Student: The target is a phage tail assembly protein from the Rhizobium/Agrobacterium group: MPDIDFSDYEPLADGASSADHAGDAAGPRIEALEPTAGERSYVLLAPRRVDGEPLRRITLRALTQQDLDDVANGEIASRRLLLCRLAGLHPDIIRSLIWPDSEAIHQMFIDMLPDFLKD

The starting antibody Fv, numbered sequentially along each chain, is: VH: EVQLQQSGAELVRPGALVKLSCKASGFDLIFFSIHWVKQRPEQGLEWIGRIFAHLDSTIYDPKFQGKASITADTSSNTAYLQLSSLTSEDTAVYYCARAVLQEDVYSFDYWGQGTSVTVSS VL: DIQMTQSPASLSVSVGETVTITCRASENIDDNLAWYQQKQGKSPQLLVYAASNLADGVPSRFSGSGSGTQYSLKINSLQSEDFGNYYCQHDDWRGKWTFGGGTKLEIK

A model of the two together, with the target as the first chain:
Amino acid sequence: MPDIDFSDYEPLADGASSADHAGDAAGPRIEALEPTAGERSYVLLAPRRVDGEPLRRITLRALTQQDLDDVANGEIASRRLLLCRLAGLHPDIIRSLIWPDSEAIHQMFIDMLPDFLKD
Amino acid sequence: EVQLQQSGAELVRPGALVKLSCKASGFDLIFFSIHWVKQRPEQGLEWIGRIFAHLDSTIYDPKFQGKASITADTSSNTAYLQLSSLTSEDTAVYYCARAVLQEDVYSFDYWGQGTSVTVSS
Amino acid sequence: DIQMTQSPASLSVSVGETVTITCRASENIDDNLAWYQQKQGKSPQLLVYAASNLADGVPSRFSGSGSGTQYSLKINSLQSEDFGNYYCQHDDWRGKWTFGGGTKLEIK
């Protein structure tokens, strides 16, 4: 990769696949050009109202290498934590879903995992 | 009352194909994952795979890829396990089971009674 | 793949004794484990979910415990109806489900 000078490189503290949460780390500034790439959405059978706003659809962003590293090193040790991180939602929101919607979200999450994690 | 009623015993020849059924009552099968489990005589339990009909999603253990096919008919509230190219290694009892998520962990809270498949030359 | 090692493979005990069955995982499974009882000629039945929670209708003489890589099912004051096979099961939340090898519990 001739465009990168590794002598000055410092890694980012976080992935940027779904939103511009540019860290204040001393590494390159990285933005997703296609922020919706690889995401999946599910329309709730029973919508919720969260802090006064309707929630009708749950969208899971694509996993990043950082997400996988965090799973492997134990920083993320539960499916609920990873699922909520991909959804950008508080865990109480997931717990508020009716059973059919909750199951759909969890199965969609499983379907998004890389095959090597499933094996 | 939640029940999973499985089809009757099968005696089949090697190379044949069999389709087992698992009829759900007391709940709507489309909204739960239905799993299939194999148990050979005097052996332990082996997970085959599962279907979640609401999203038309199936997952198989790699060991059963090409051997097993799991489908569901939501109008009859029934899941199916098809086994192809049968050999003596397929002689087993086959269970269907419903999975539920509790405390962030899936477990099988209801099981069918099992279907015995005997492959005899 | 996560390996589940269940021990002992068989156990011969008397009514009234206390029994402990162990399931060990090759890596931390964070309580993603259930226990099942299978009586002869019957389908399995859920005893414990999420390592330590008793399923509805399970007698309080059963208990699950453990964390990380080591989990146990304990049966206090064994009853004659408790003999049969016991299986642990790992829910790999990444999509793979694995049973332990089983423990055959026999009445002495």
């Amino acid at each position: 990769m001739p465009d990168i000078d590794f002598s000055d490189y410092e890694p980012l503290a976080d992935g940027a696949s779904s939103a511009d949460h540019a860290g204040d780390a001393a590494g390159p500034r990285i933005e997703a050009l296609e922020p919706t790439a690889g995401e999946r959405s599910y329309v709730l059978l029973a919508p919720r109202r969260v802090d006064g706003e309707p929630l009708r659809r749950i969208t899971l962003r694509a996993l990043t290498q950082q997400d996988l590293d965090d799973v492997a090193n134990g920083e993320i040790a539960s499916r609920r934590l990873l699922l909520c991180r991909l959804a950008g939602l508080h865990p109480d929101i997931i717990r508020s879903l009716i059973w059919p919607d909750s199951e759909a979200i969890h199965q969609m999450f499983i379907d998004m995992l890389p095959d090597f994690l499933k094996d | 009352e939640v029940q999973l009623q499985q089809s009757g015993a099968e005696l089949v020849r090697p190379g044949a194909l069999v389709k087992l059924s698992c009829k759900a009552s007391g709940f709507d099968l489309i909204f739960f994952s239905i799993h299939w489990v194999k148990q050979r005589p005097e052996q332990g339990l082996e997970w085959i795979g599962r279907i979640f009909a609401h999203l038309d999603s199936t997952i198989y253990d790699p060991k059963f890829q090409g051997k097993a096919s799991i489908t569901a008919d939501t109008s009859s509230n029934t899941a199916y396990l098809q086994l192809s190219s049968l050999t003596s290694e397929d002689t087993a009892v086959y269970y269907c089971a419903r999975a539920v998520l509790q405390e962030d962990v899936y477990s099988f809270d209801y099981w069918g009674q099992g279907t015995s498949v005997t492959v005899s030359s | 793949d996560i390996q589940m090692t269940q021990s002992p493979a068989s156990l011969s005990v008397s009514v009234g004794e206390t029994v402990t069955i162990t399931c060990r995982a090759s890596e931390n499974i964070d309580d993603n484990l259930a226990w099942y009882q299978q009586k002869q000629g019957k389908s399995p039945q859920l005893l414990v979910y999420a390592a330590s929670n008793l399923a509805d209708g399970v007698p309080s003489r059963f208990s699950g415990s453990g964390s990380g890589t080591q989990y146990s099912l304990k049966i206090n004051s064994l009853q004659s109806e408790d003999f049969g096979n016991y299986y642990c099961q790992h829910d790999d939340w990444r999509g793979k489900w694995t049973f332990g090898g089983g423990t055959k519990l026999e009445i002495k």

Tutor: Every structure and binding outcome here is a computer prediction, not a measurement.

Student: VL R94, in CDR-L3, rests against the target's L113 and L117. Is the R94M variant predicted to lose affinity?

Tutor: No, predicted affinity is about the same. Methionine keeps both leucines and adds target K118, so a long nonpolar chain seems sufficient here. The parent sequence stays.

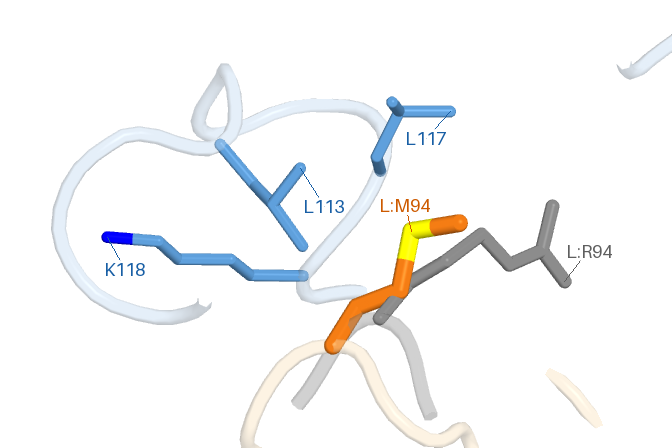
VL R94M near target L113, L117 and K118, with the old side chain gray, the new orange and the target's residues blue. These views use one predicted model apiece and draw its polar contacts as dashes; some don't hold up in repeat predictions, and the text doesn't count them.

Student: VH R50, in CDR-H2, hydrogen-bonds to target Q107 and forms a salt bridge with D111. Would R50P bind any differently?

Tutor: Yes, far more weakly in the prediction, with no reliable placement on the target. Proline can make neither interaction and may also strain the backbone.

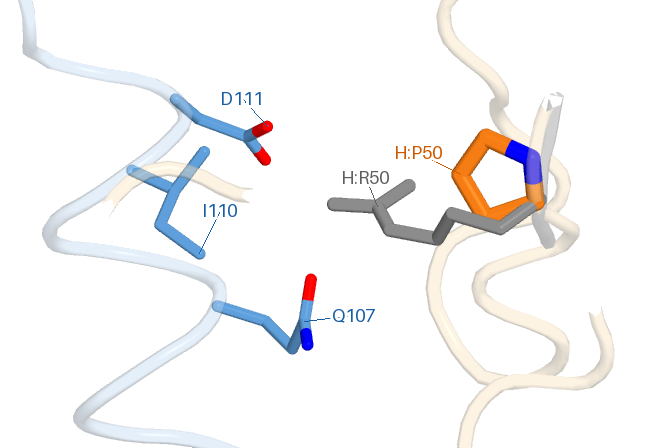
VH R50P, overlaid on the parent's pose, near target Q107, I110 and D111.

Student: VH S57 hydrogen-bonds to target D111, VH D104 lies against R80 and bonds to its backbone, and VL N32 grazes R79. Summarise the consequence of combining VH S57L, VH D104G and VL N32H.

Tutor: Greatly reduced predicted binding, and an uncertain pose. Losing two hydrogen-bonding side chains could explain it, but no single mutation can be blamed.

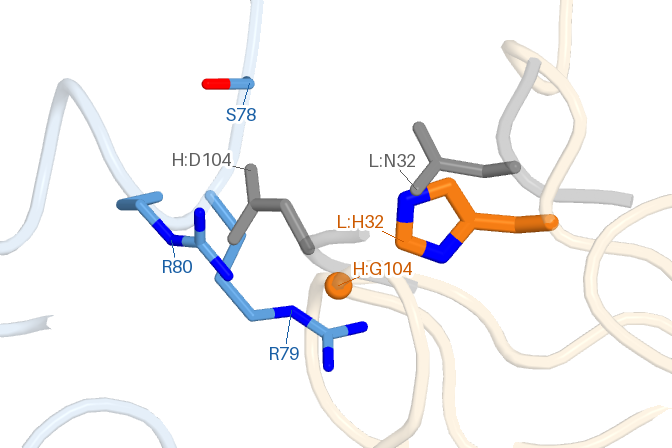
VH D104G and VL N32H near target S78, R79 and R80.

Student: What happens when VH R50V replaces that partner of target Q107 and D111 with valine?

Tutor: Predicted binding deteriorates sharply, again without a dependable pose. Since valine fares like proline, the likely common cause is losing arginine's reach and charge.

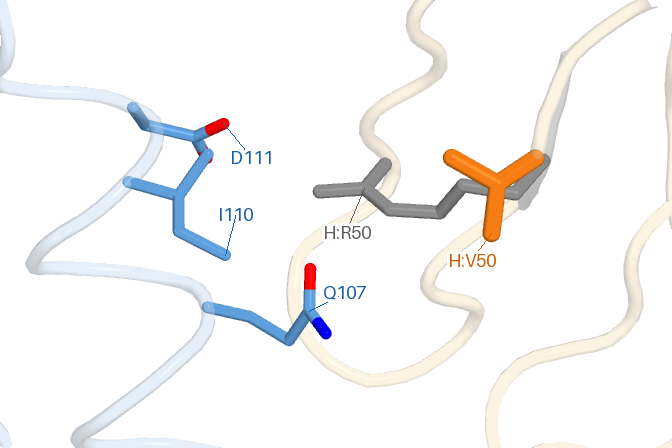
VH R50V, overlaid on the parent's pose, near target Q107, I110 and D111.

Student: VL D92, in CDR-L3, only brushes target R79 and L117. Does D92G lose affinity?

Tutor: No, it gains predicted affinity and becomes the parent sequence. Glycine itself touches little, but VL K96 gains a backbone hydrogen bond with target K118, while VL R94 leaves both leucines. Glycine's flexibility may let the loop resettle.

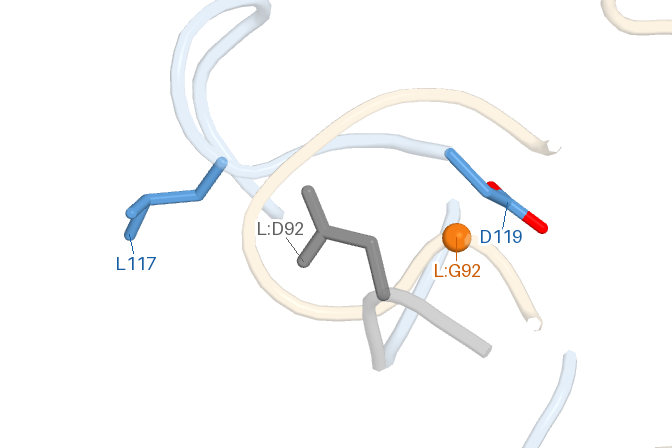
VL D92G near target L117 and D119.

Student: VH S33 skims target E103 and Q107, VH L101 sits against W99 and H106, and VH V105 grazes R79. Would S33P, L101V and V105I together change binding?

Tutor: Yes, modelled binding is far weaker, and no convincing complex emerges. Proline might distort CDR-H1, or valine might fall short of the target's rings; these possibilities remain unseparated.

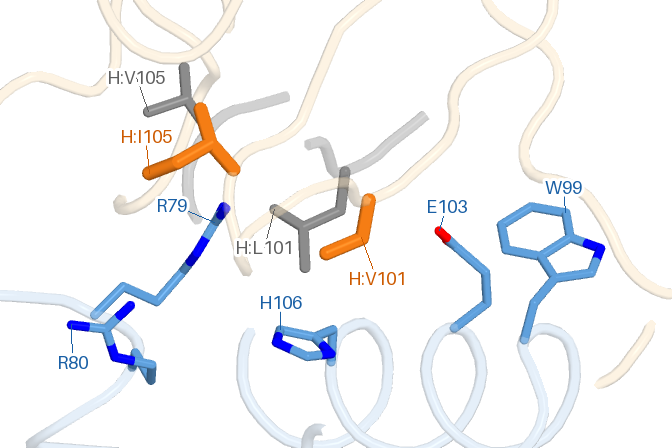
VH L101V and V105I near target R79, R80, W99, E103 and H106.

Student: VH F31, in CDR-H1, leans on target L45 and P100. How would you summarise F31M?

Tutor: Reduced predicted binding. Methionine keeps P100 and trades L45 for W99. A flat ring probably fits against proline better than a flexible chain does.

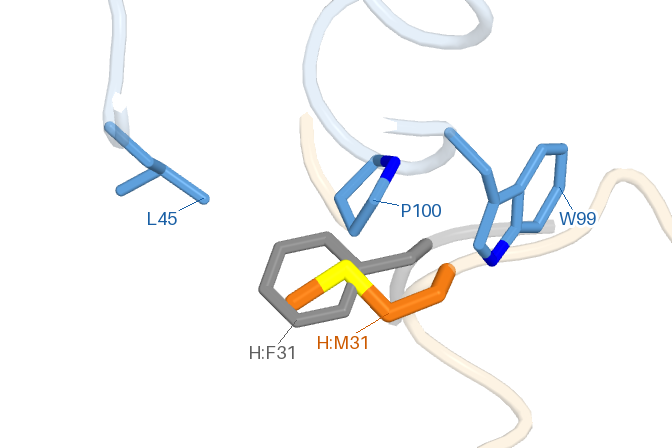
VH F31M near target L45, W99 and P100.

Student: VH Y106, in CDR-H3, contacts target R79, E103 and I110 and hydrogen-bonds to E103 and Q107. What happens with Y106S?

Tutor: Binding is expected to deteriorate greatly, and the pose becomes unreliable. Serine retains a hydroxyl, but presumably cannot reach those partners or fill the ring's space.

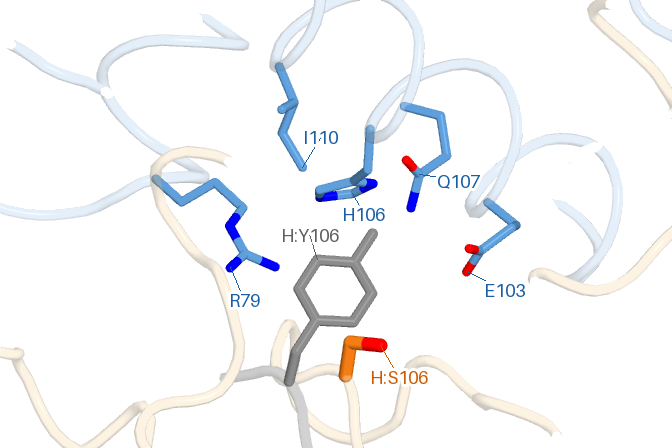
VH Y106S near target R79, E103, H106, Q107 and I110.

Student: VL W97, in CDR-L3, has no consistent target contact. Does W97I cost affinity?

Tutor: No, predicted affinity rises, and this becomes the parent sequence. Isoleucine makes no lasting contact either, so the effect seems indirect. VL D30 gains a salt bridge with target K118, VL I2 meets D119, and VH S33 bonds to Q107, although VL K96 loses its bond to K118.

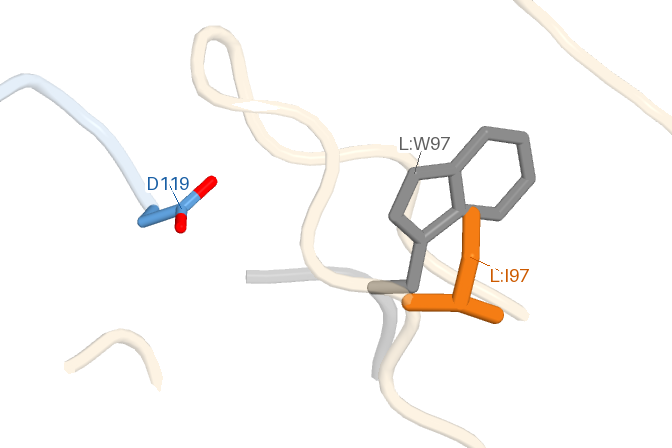
VL W97I near target D119.

Student: VL G92 now hydrogen-bonds through its backbone to target R79. Would G92I bind differently?

Tutor: Yes, far more weakly by prediction, with no trustworthy pose. A bulky, branched side chain probably crowds the loop or prevents a bend that glycine allows.

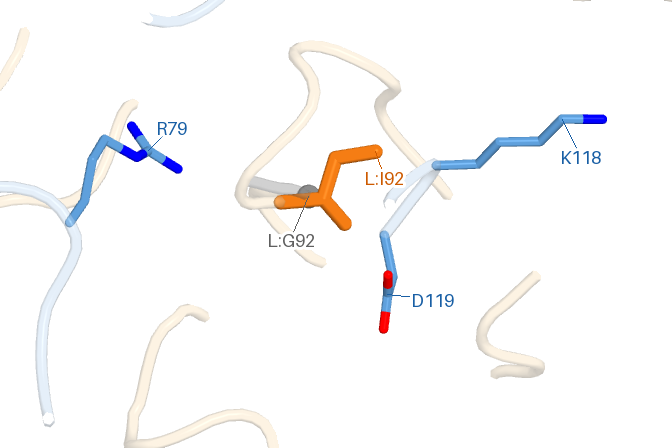
VL G92I near target R79, K118 and D119.

Student: VH F31 touches target L45 and P100, VH F52 covers E103, A104 and Q107, and VH L55 meets A104, Q107 and M108. What is the consequence of F31Y, F52Y and L55Y together?

Tutor: Enhanced predicted binding, so all three enter the parent sequence. VH Y31 retains only P100, while VH Y52 and Y55 keep their packing and each hydrogen-bond to target A104's backbone. VH D104 gains a salt bridge with R79, though VH H54 leaves Y42. The added hydroxyls plausibly help, but the gain belongs to the set.

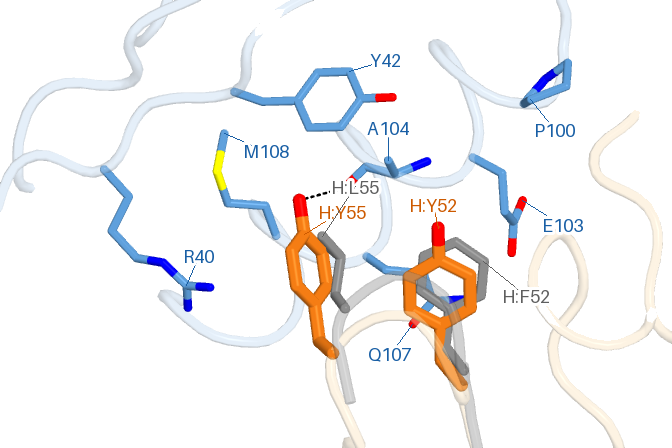
VH L55Y and F52Y near target R40, Y42, P100, E103, A104, Q107 and M108.

Student: VH S33 lies lightly against target E103 and Q107, VH Y55 bonds to A104, and VL W93 nestles among V71, A77, S78, R79, L82, L117 and K118. What happens with VH S33N, VH Y55L and VL W93F?

Tutor: Binding probably deteriorates. Asparagine gains a hydrogen bond to target E103, but leucine loses the A104 bond, and phenylalanine exchanges V71, A77 and K118 for F109 and L113. Either substitution for a larger ring might outweigh the new bond.

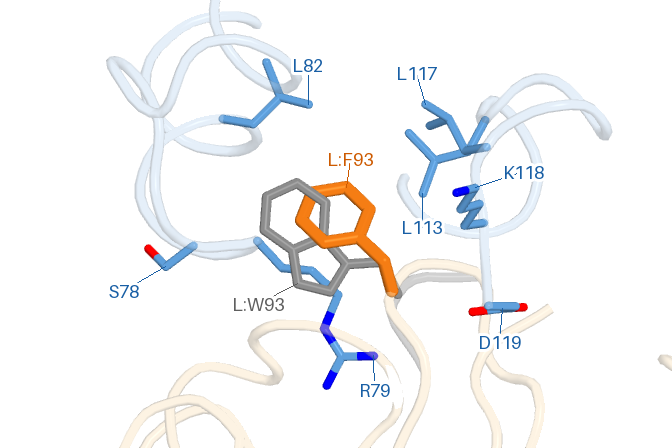
VL W93F near target S78, R79, L82, L113, L117, K118 and D119.

Student: VH F32 rests on target W99. Does F32Y lose affinity?

Tutor: No, predicted affinity is essentially preserved. The ring still meets W99, and the hydroxyl finds no evident partner. The parent sequence keeps phenylalanine.

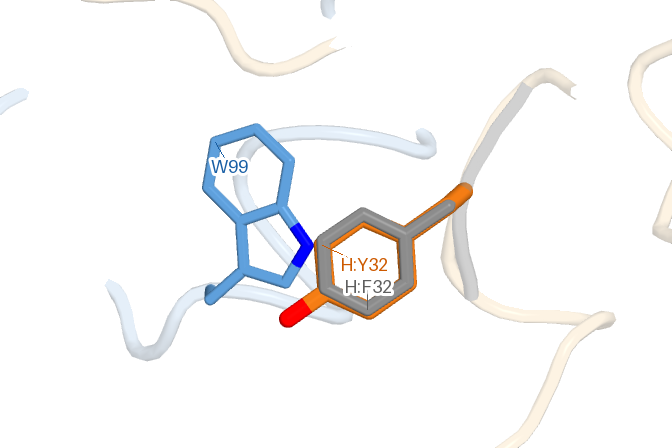
VH F32Y near target W99.

Student: VH Y31 sits on target P100. Would Y31M make a difference?

Tutor: Yes, computed binding is weaker. Methionine touches W99 and P100 as before, and VH D104 loses its salt bridge with target R79. Methionine has now trailed both phenylalanine and tyrosine, suggesting that a ring suits this position.

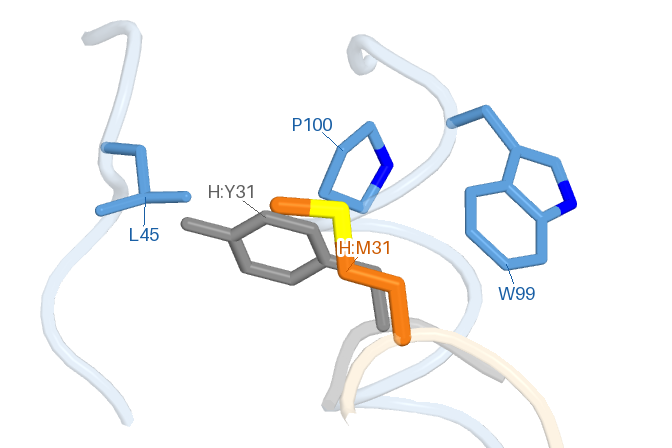
VH Y31M near target L45, W99 and P100.

Student: VH Y52 covers target E103, A104 and Q107 and bonds to A104's backbone. Summarise Y52D.

Tutor: Reduced predicted binding. Aspartate keeps only the Q107 packing and brings a negative charge close to E103. Repulsion and the missing ring probably both contribute.

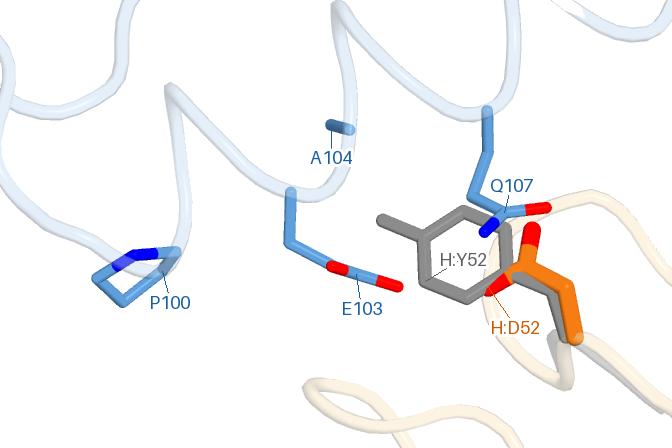
VH Y52D near target P100, E103, A104 and Q107.

Student: VH Y31 touches target P100, VH Y55 bonds to A104, and VH Y106 bonds to E103 and Q107. What happens with Y31W, Y55L and Y106L?

Tutor: Predicted binding falls steeply, leaving no credible pose. Both leucines remove hydrogen-bonding rings. Losing VH Y106 is a suspect, given the serine result, but this variant doesn't isolate it.

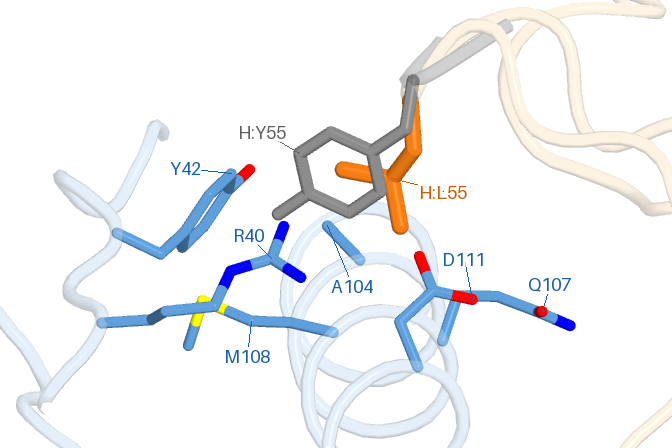
VH Y55L, overlaid on the parent's pose, near target R40, Y42, A104, Q107, M108 and D111.

Student: VH F32 meets target W99, VH Y52 bonds to A104, and VH Y106 bonds to E103 and Q107. Do F32L, Y52W and Y106F together lose affinity?

Tutor: Yes, the predicted loss is large. Leucine touches target W99 and E103, tryptophan meets A104, Q107 and M108, and phenylalanine contacts E103, H106, Q107 and I110. Yet both replaced tyrosines' hydrogen bonds vanish, as does VH Y55's bond to A104. Packing alone apparently cannot compensate, though each mutation's share is unknown.

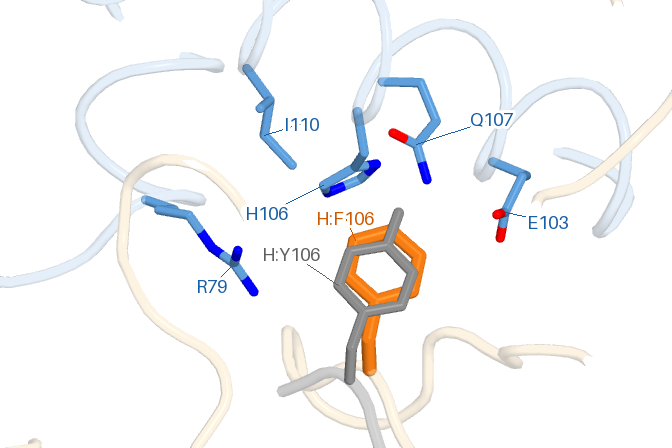
VH Y106F near target R79, E103, H106, Q107 and I110.

Student: Which design comes out best overall?

Tutor: The one carrying VL D92G and W97I with VH F31Y, F52Y and L55Y. It is predicted to bind far better than the start, with a confidently modelled interface: VH: EVQLQQSGAELVRPGALVKLSCKASGFDLIYFSIHWVKQRPEQGLEWIGRIYAHYDSTIYDPKFQGKASITADTSSNTAYLQLSSLTSEDTAVYYCARAVLQEDVYSFDYWGQGTSVTVSS VL: DIQMTQSPASLSVSVGETVTITCRASENIDDNLAWYQQKQGKSPQLLVYAASNLADGVPSRFSGSGSGTQYSLKINSLQSEDFGNYYCQHDGWRGKITFGGGTKLEIK

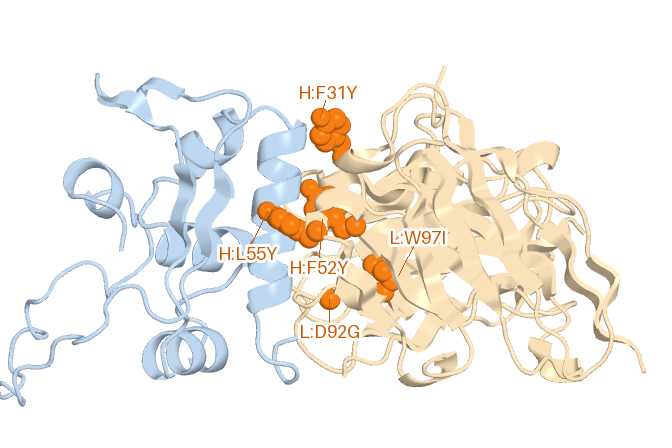
The final complex, with the target pale blue, the binder pale orange and side chains that differ from the start as orange spheres.

Student: So what does this target want from a binder?

Tutor: Along its helical stretch from W99 to D111, the predictions favor rings and well-placed hydrogen bonds: phenylalanine or tyrosine at VH 31 and 32 against P100 and W99, tyrosines at VH 52 and 55 reaching A104's backbone, VH Y106 engaging E103 and Q107, and VH R50 reaching Q107.

Target R79 pairs with the acidic VH D104 and VL D91, and K118 with VL D30. VL W93 lies between the R79 region and the target's tail, which VL 94 meets with a long side chain. Nearby, the predictions favor glycine at VL 92 and isoleucine over tryptophan at VL 97.

They disfavor shortening VH R50 or Y106, methionine at VH 31, an acid at VH 52 beside target E103, and branched bulk at VL 92.